Substitutions in a minibinder against tRNA (cytosine(48)-C(5))-methyltransferase

The target is tRNA (cytosine(48)-C(5))-methyltransferase from Methanocella.

Target sequence: MRALAKKYGYDEYMVARFAQFVPDLEKFLASMELPPSVYIRVNTIKIPQNALVKRLTDKGFTLRPSDLPDCLEVTAEPYSIGASAEHLLGYFYVQDKSSMVPPLALAPGPGDTVIDMAASPGGKTTHLAQLMNNEGLIVAIEKEPARMPGLRSNLGRCGVRNVTLFNMDALEIARLGTKADKILLDAPCTGEGVIARDRSRKTSRDVGDIAYCAGLQHELIDAACSALKPGGTLVYSTCSFAPEEDEAIVDYAVRKHGMKVEPIPYGSPALTAFGKVQFRPEVANARRMFPHVHGTTGFFVARLRYV

Starting binder sequence: MVEYKDLLDKEFAKELAEKLATGEMSVIEGVKAIRKKYGGDFILMTVKIKSSSNKLEIIIFNDDNKVVLYVEKPKK

Modelled complex:
Amino acid sequence: MRALAKKYGYDEYMVARFAQFVPDLEKFLASMELPPSVYIRVNTIKIPQNALVKRLTDKGFTLRPSDLPDCLEVTAEPYSIGASAEHLLGYFYVQDKSSMVPPLALAPGPGDTVIDMAASPGGKTTHLAQLMNNEGLIVAIEKEPARMPGLRSNLGRCGVRNVTLFNMDALEIARLGTKADKILLDAPCTGEGVIARDRSRKTSRDVGDIAYCAGLQHELIDAACSALKPGGTLVYSTCSFAPEEDEAIVDYAVRKHGMKVEPIPYGSPALTAFGKVQFRPEVANARRMFPHVHGTTGFFVARLRYV
Amino acid sequence: MVEYKDLLDKEFAKELAEKLATGEMSVIEGVKAIRKKYGGDFILMTVKIKSSSNKLEIIIFNDDNKVVLYVEKPKK
Repeated sequence: MRALAKKYGYDEYMVARFAQFVPDLEKFLASMELPPSVYIRVNTIKIPQNALVKRLTDKGFTLRPSDLPDCLEVTAEPYSIGASAEHLLGYFYVQDKSSMVPPLALAPGPGDTVIDMAASPGGKTTHLAQLMNNEGLIVAIEKEPARMPGLRSNLGRCGVRNVTLFNMDALEIARLGTKADKILLDAPCTGEGVIARDRSRKTSRDVGDIAYCAGLQHELIDAACSALKPGGTLVYSTCSFAPEEDEAIVDYAVRKHGMKVEPIPYGSPALTAFGKVQFRPEVANARRMFPHVHGTTGFFVARLRYV
Repeated sequence: MVEYKDLLDKEFAKELAEKLATGEMSVIEGVKAIRKKYGGDFILMTVKIKSSSNKLEIIIFNDDNKVVLYVEKPKK
């Protein structure tokens, strides 16, 4: 533990925690030293994939299909793909591959009312609208006024027409007075899964930060479950490796709210235990994504159904 | 750039505010009603909810224009 923490520049306690549940620990730590791959999501509201690929390859970009729908890896860039005319036209969204899983797992349809409890900067929000064919209603929540212009800009750029933005605290969604068919909770978290993008996270988090985020995540789950229709679906996701922010929150939703955890066809099974805590067996239906296993940033996703 | 200073018909806005105040209509139902009546004028609307001891304000933005709907809290 100590030698690996020193070698890679982590706090020792972080490596000791990873050792408890991460497969192939040194391979994991080494994978986070690599720059993340560049991914785009084809915006099928505006353009089919083959047309976008032709436009970008004619300009010198190299694109590789991936195992998720509408997902392309950018393997060669003559200039930043975000500076392309196609980006300005809203033909694609630049985002991590793992960030595409929660909207796919939620699987919203054109007839749904959907709540996106933490919408900024809009990657998952625009993806939800795409899956809904710009029909139905997305209630997109952002607490911070300073983040609203960026969120609006991304929605407009992508041609999204089925979103209403709410500048409010997601803990207060009961004030909306109606229940949703589908809820996405991409929760605020310690962000341990994005170390490859932000190396300060090797040493900027402690057990107190995990406990604080987990406390908020418990409250957000309570708000989400209270706002969900019977038979509705909640997807919970984080970019944290901490089981307290992941499996423990899902376990809480099962025990407190009677939610059912449904399987997702991507990622590794979630843990069944951590430390002295045994989780309900169905928590294993949630999924983890690891850089050295899945080639993504670190991510956690659970599909929960209100029965 | 075109400004929408009076985005909602005054009678519609008054009826909407009254239904929201009595609980006859939820905030989401109100949003759906606005979108149904005005369509494209409200493609990307922003809603802000302000609360005080005896009222809720629902502020709707469409670009630089805004509309305020008042929903008084029931005291009892």

All structures and binding effects described here were computed, not measured.

1. The first mutant carried K55S/N65Q, with K55 on the binder's second strand and N65 in a loop. Set against the starting design, which served as the baseline, its modelled interaction was about as strong, so the baseline stayed as it was. Neither K55 nor N65 had a steady contact with the target, and neither did S55 or Q65. The binder's V31 now reached the target's L137, but that small gain came with no clear change in predicted strength. Substitutions this far from the contact surface probably had little to act on.

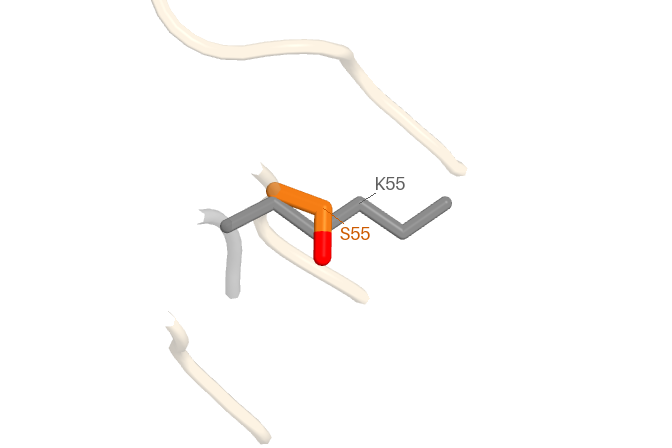
Close-up of K55S, with the old side chain in gray and the new one in orange; no target residue, which would be blue, is close enough to be drawn. Throughout, dashed lines are the polar contacts of just the one model drawn; the description keeps to bonds found in a majority of the models.

2. The next mutant was R35F, on the binder's second helix. Its modelled interaction was weaker, and R35 was kept. In the baseline, the side chain of R35 hydrogen-bonded to the backbone of the target's R161 and V163 and also to T164. The mutant could not be placed with confidence, so any contacts of F35 are unknown. A likely reason for the loss is that phenylalanine, though large, has no side-chain group that can form such hydrogen bonds.

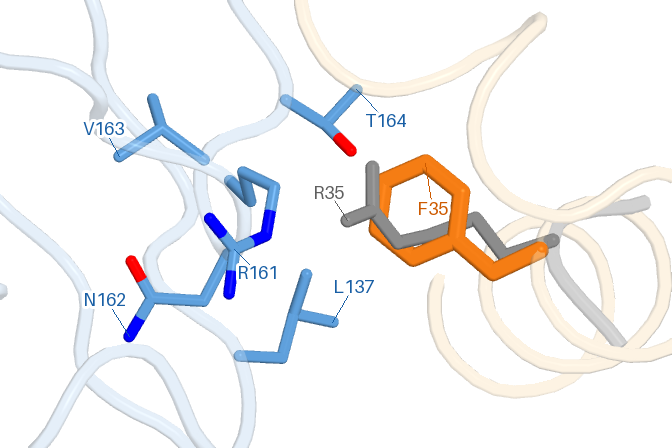
Close-up of R35F with target residues L137, R161, N162, V163 and T164.

3. V47M changed a residue on the binder's first strand. The modelled interaction was essentially unchanged, and the baseline kept V47. There, V47 paired backbone to backbone with the target's L165 and N167 while its side chain lay against F166. M47 preserved both backbone pairings and the contact with F166, and added one with T164. Elsewhere, the binder's V31 gained L137 and its T46 lost M148. Methionine is also hydrophobic, which may be why it was tolerated here.

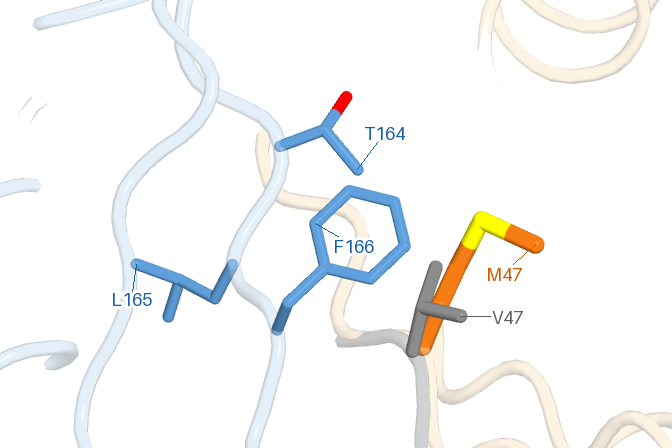
Close-up of V47M with target residues T164, L165 and F166.

4. The same strand position was then changed to threonine, V47T. This time the modelled interaction was weaker, so V47 remained in the baseline. Threonine is close to valine in size but carries a hydroxyl group. The residue it replaced had rested against the target's F166, an aromatic and hydrophobic neighbor, so the added polarity is a plausible cause. The mutant's pose was too uncertain to show whether the backbone pairings with L165 and N167 survived.

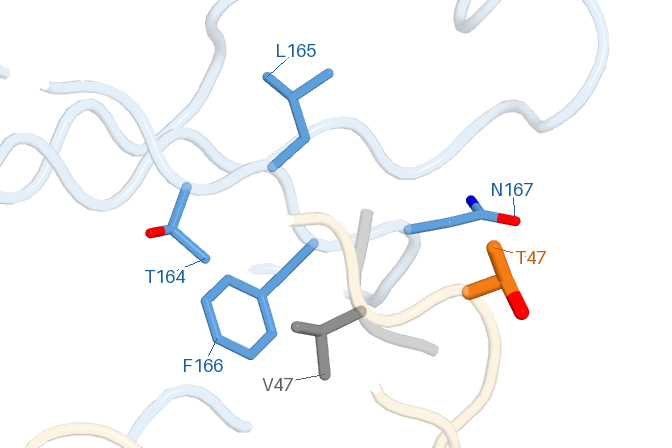
Close-up of V47T with target residues T164, L165, F166 and N167.

5. M45L/V47R combined a loop substitution with another at position 47 of the first strand. The modelled interaction became much weaker, and neither substitution was carried forward. M45 had touched the target's T164 and paired through its backbone with L165; V47 had made the contacts described above. The prediction settled on no reliable arrangement for the mutant. A charged arginine seems a poor replacement for a valine lying against F166, but M45 changed at the same time, so the loss cannot be assigned to either substitution.

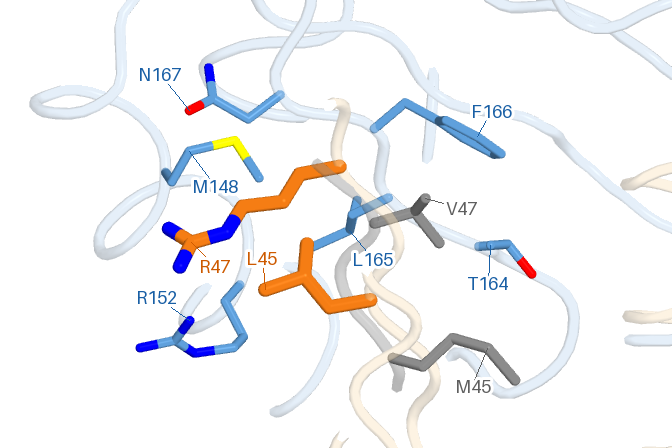
Close-up of M45L and V47R with target residues M148, R152, T164, L165, F166 and N167.

6. L44F enlarged a hydrophobic side chain in the loop just before the first strand. Its modelled interaction was on a par with the baseline, which kept L44. That leucine lay against the target's L155, and its backbone hydrogen-bonded to R152. F44 still met L155 and extended to G156 and V160, but the backbone bond to R152 was no longer seen. The wider hydrophobic contact may have offset the lost hydrogen bond.

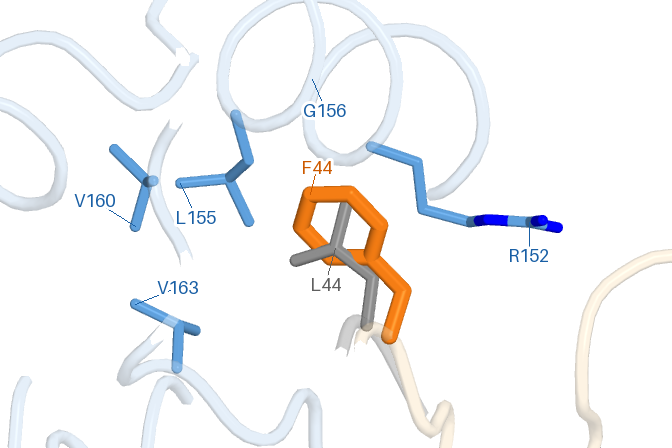
Close-up of L44F with target residues R152, L155, G156, V160 and V163.

7. I28N placed a polar side chain on the second helix. The modelled interaction was much weaker, and the baseline retained I28. The isoleucine had nestled among the target's V139, F166, L176 and T178, with a backbone-to-backbone hydrogen bond to L176. No trustworthy pose emerged for N28. Asparagine is polar and smaller, so it was probably a poor substitute in a largely hydrophobic pocket.

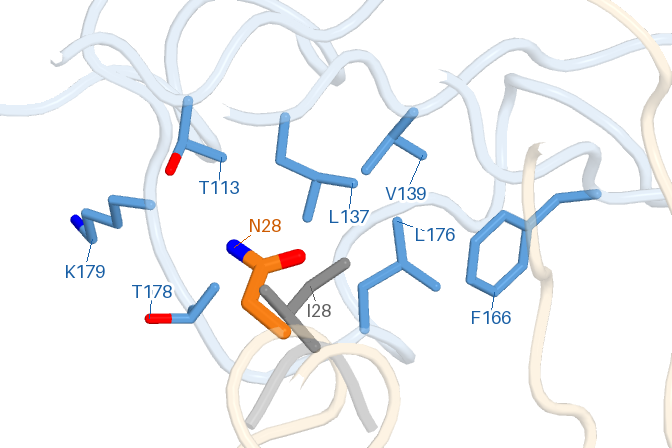
Close-up of I28N with target residues T113, L137, V139, F166, L176, T178 and K179.

8. I49W put a large aromatic residue on the first strand. The modelled interaction held about level, and the baseline still carried I49. Isoleucine had made only marginal contact with the target's N167, M168 and L176, whereas W49 lay against R175. The binder's L44 also gained L165. Against this, V27 lost its backbone pairing with L176, R35 its hydrogen bond to T164, and I43 its contact with R161. The new contact at R175 may have been paid for by these losses nearby.

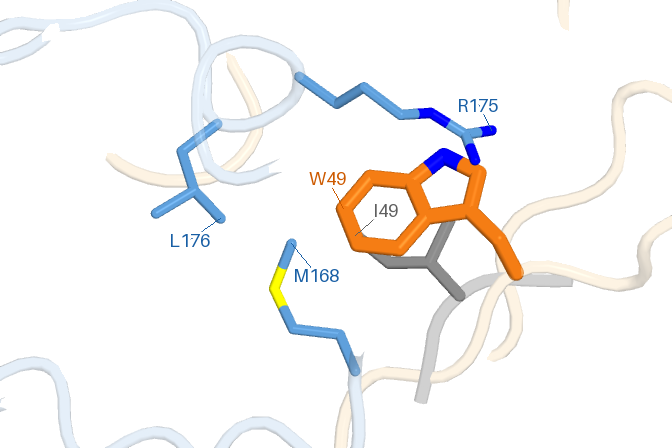
Close-up of I49W with target residues M168, R175 and L176.

9. I49V made the same side chain slightly smaller. The modelled interaction became much stronger, and V49 entered the baseline. Where I49 had made only marginal contact, V49 paired backbone to backbone with the target's N167 and rested against M168. Elsewhere, the binder's V31 reached L137 and L56 reached R175, while T46 lost M148 and D63 lost its salt bridge with R152. K75 also came near R175, a residue of like charge. The trimmer valine may have let the strand pair more fully with the target, an effect not seen with the bulky W49.

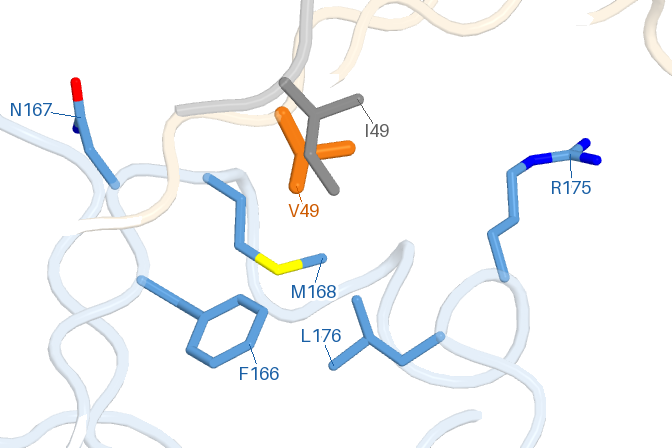
Close-up of I49V with target residues F166, N167, M168, R175 and L176.

10. I28G/K32Q altered two residues on the second helix, now in the V49 background. The modelled interaction was much weaker, and both original residues stayed. I28 had been in contact with the target's V139, L176 and T178; K32 had hydrogen-bonded to T113 and lain along L137. The mutant had no dependable pose. Glycine removes the hydrophobic side chain altogether, and glutamine is shorter than lysine and uncharged. Either change could have contributed, and this mutant does not separate them.

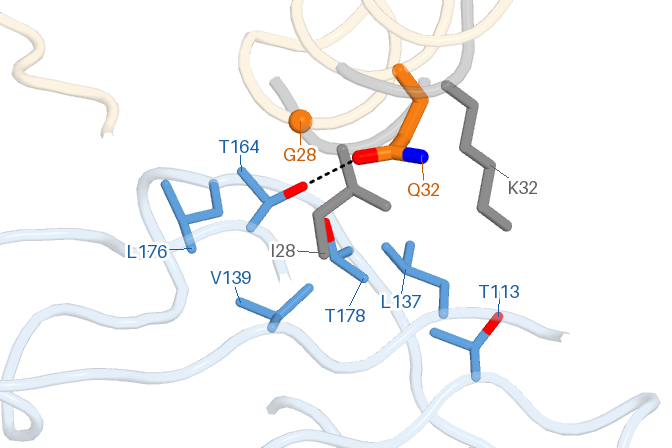
Close-up of I28G and K32Q with target residues T113, L137, V139, T164, L176 and T178.

11. I43E/D63N changed two loop residues. The modelled interaction was much weaker, so the baseline kept I43 and D63. E43 still lay against the target's R161, as I43 had, while N63 lost the slight contact D63 had made with R152. Farther along, V49 lost both its backbone pairing with N167 and its contact with M168, and R35 rather than V31 now met L137. An acidic residue beside R161 might have been expected to help, so local charge does not explain the result. The disturbed strand contacts may, but the two substitutions cannot be judged separately.

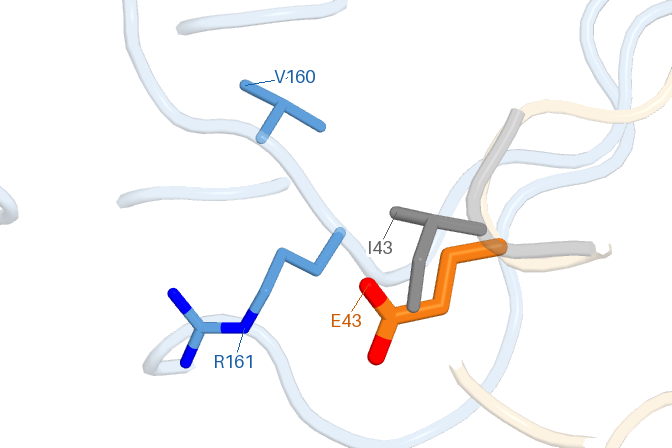
Close-up of I43E with target residues V160 and R161.

12. K48E reversed a charge on the first strand. The modelled interaction was much weaker, and K48 was retained. Its only listed contact was with the target's N167, and the position of E48 could not be predicted reliably. N167 is uncharged, so this contact alone does not account for so large a loss. The cause remains open.

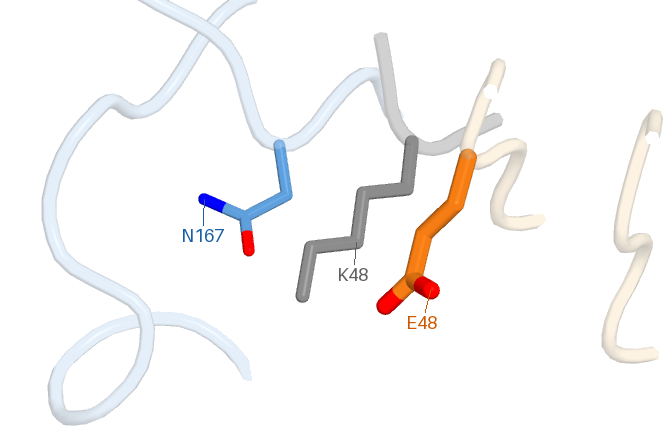
Close-up of K48E with target residue N167.

13. V2S/K75L changed loop residues near the two ends of the binder. The modelled interaction was stronger, and both substitutions joined V49 in the baseline. Neither V2 nor S2 had a steady contact with the target. K75 had sat against R175, two positive charges close together; L75 made only a slight contact there. V49 also gained F166. Relief of the charge repulsion is a reasonable explanation, but the two substitutions were never tested apart.

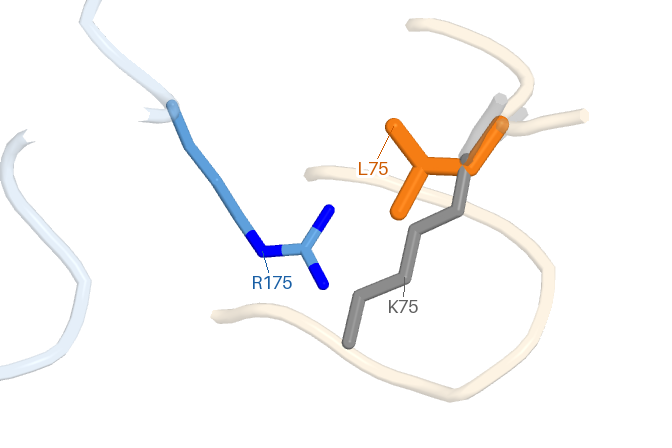
Close-up of K75L with target residue R175.

14. L44K returned to the loop position before the first strand. The modelled interaction was much the same as the baseline's, and L44 stayed. Leucine's contact with the target's L155 and its backbone hydrogen bond to R152 both disappeared, leaving K44 only grazing R152. Since a positive residue near R152 brought no clear penalty, this position seems to contribute little to the predicted strength.

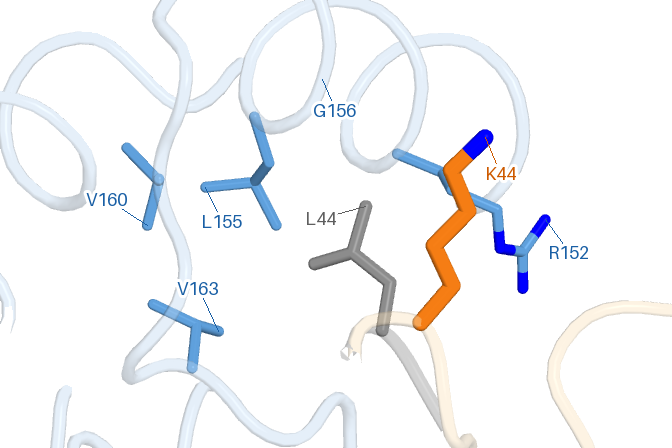
Close-up of L44K with target residues R152, L155, G156, V160 and V163.

15. M45I introduced a branched side chain in the same loop. The modelled interaction was much weaker, and M45 was kept. I45 retained both of methionine's contacts, the one with the target's T164 and the backbone pairing with L165. The losses lay nearby: R35 no longer bonded to the backbone of V163, L44 no longer bonded to R152, and V49 no longer touched F166. The stiffer, branched isoleucine may have shifted its neighbors, though the contacts alone do not prove it.

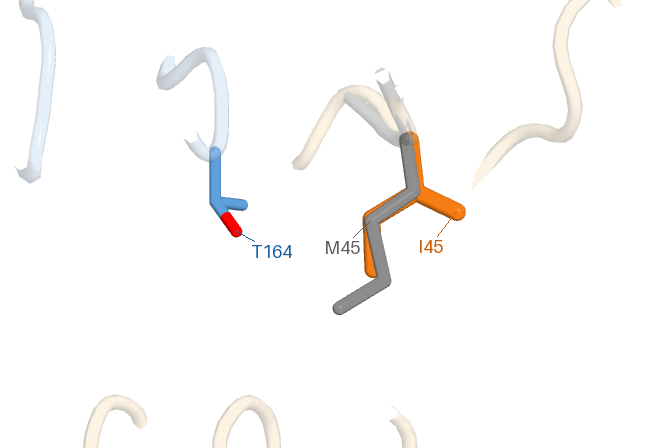
Close-up of M45I with target residue T164.

The overall best design was therefore the starting binder with I49V, V2S and K75L. Its modelled interaction was much stronger than that of the starting design, and its predicted interface was confident.

Final binder sequence: MSEYKDLLDKEFAKELAEKLATGEMSVIEGVKAIRKKYGGDFILMTVKVKSSSNKLEIIIFNDDNKVVLYVEKPLK

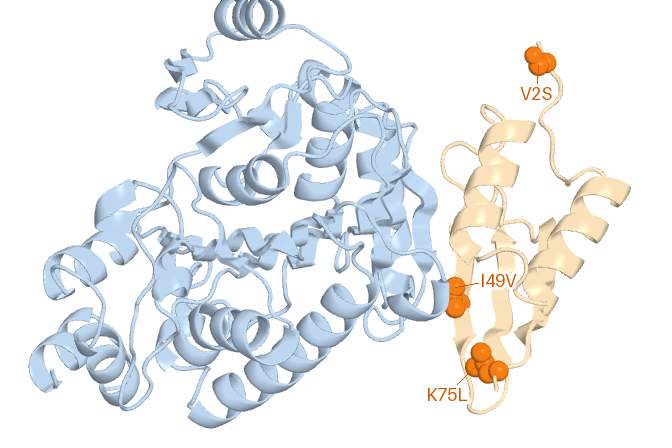
The whole final complex, with the target in pale blue, the binder in pale orange, and the side chains that differ from the start as orange spheres.

What this target wants from a binder, as far as the predictions go, is a helix and a strand working together. On the helix, they favored a hydrophobic residue at 28, facing V139 and L176: asparagine was much worse, and glycine was too, though K32Q accompanied it. They also favored arginine at 35, which can hydrogen-bond to the backbone of R161 and V163. K32, which bonds to T113, is worth keeping, but it was never tested alone.

Along the strand, position 47 suited a hydrophobic side chain against F166. Valine and methionine were comparable, threonine was weaker, and arginine failed alongside M45L. Position 49 favored compact valine, while tryptophan merely matched isoleucine. Just before the strand, methionine at 45 was preferred to isoleucine, even though isoleucine kept the same direct contacts. At 48, lysine should not be exchanged for glutamate, although the reason is unclear.

Position 44 accepted leucine, phenylalanine or lysine, so it offers freedom for other design goals. Near R175, the predictions favored avoiding another positive charge, with the caution that K75L was tested only with V2S. I43 and D63 are best left together until each has been examined alone.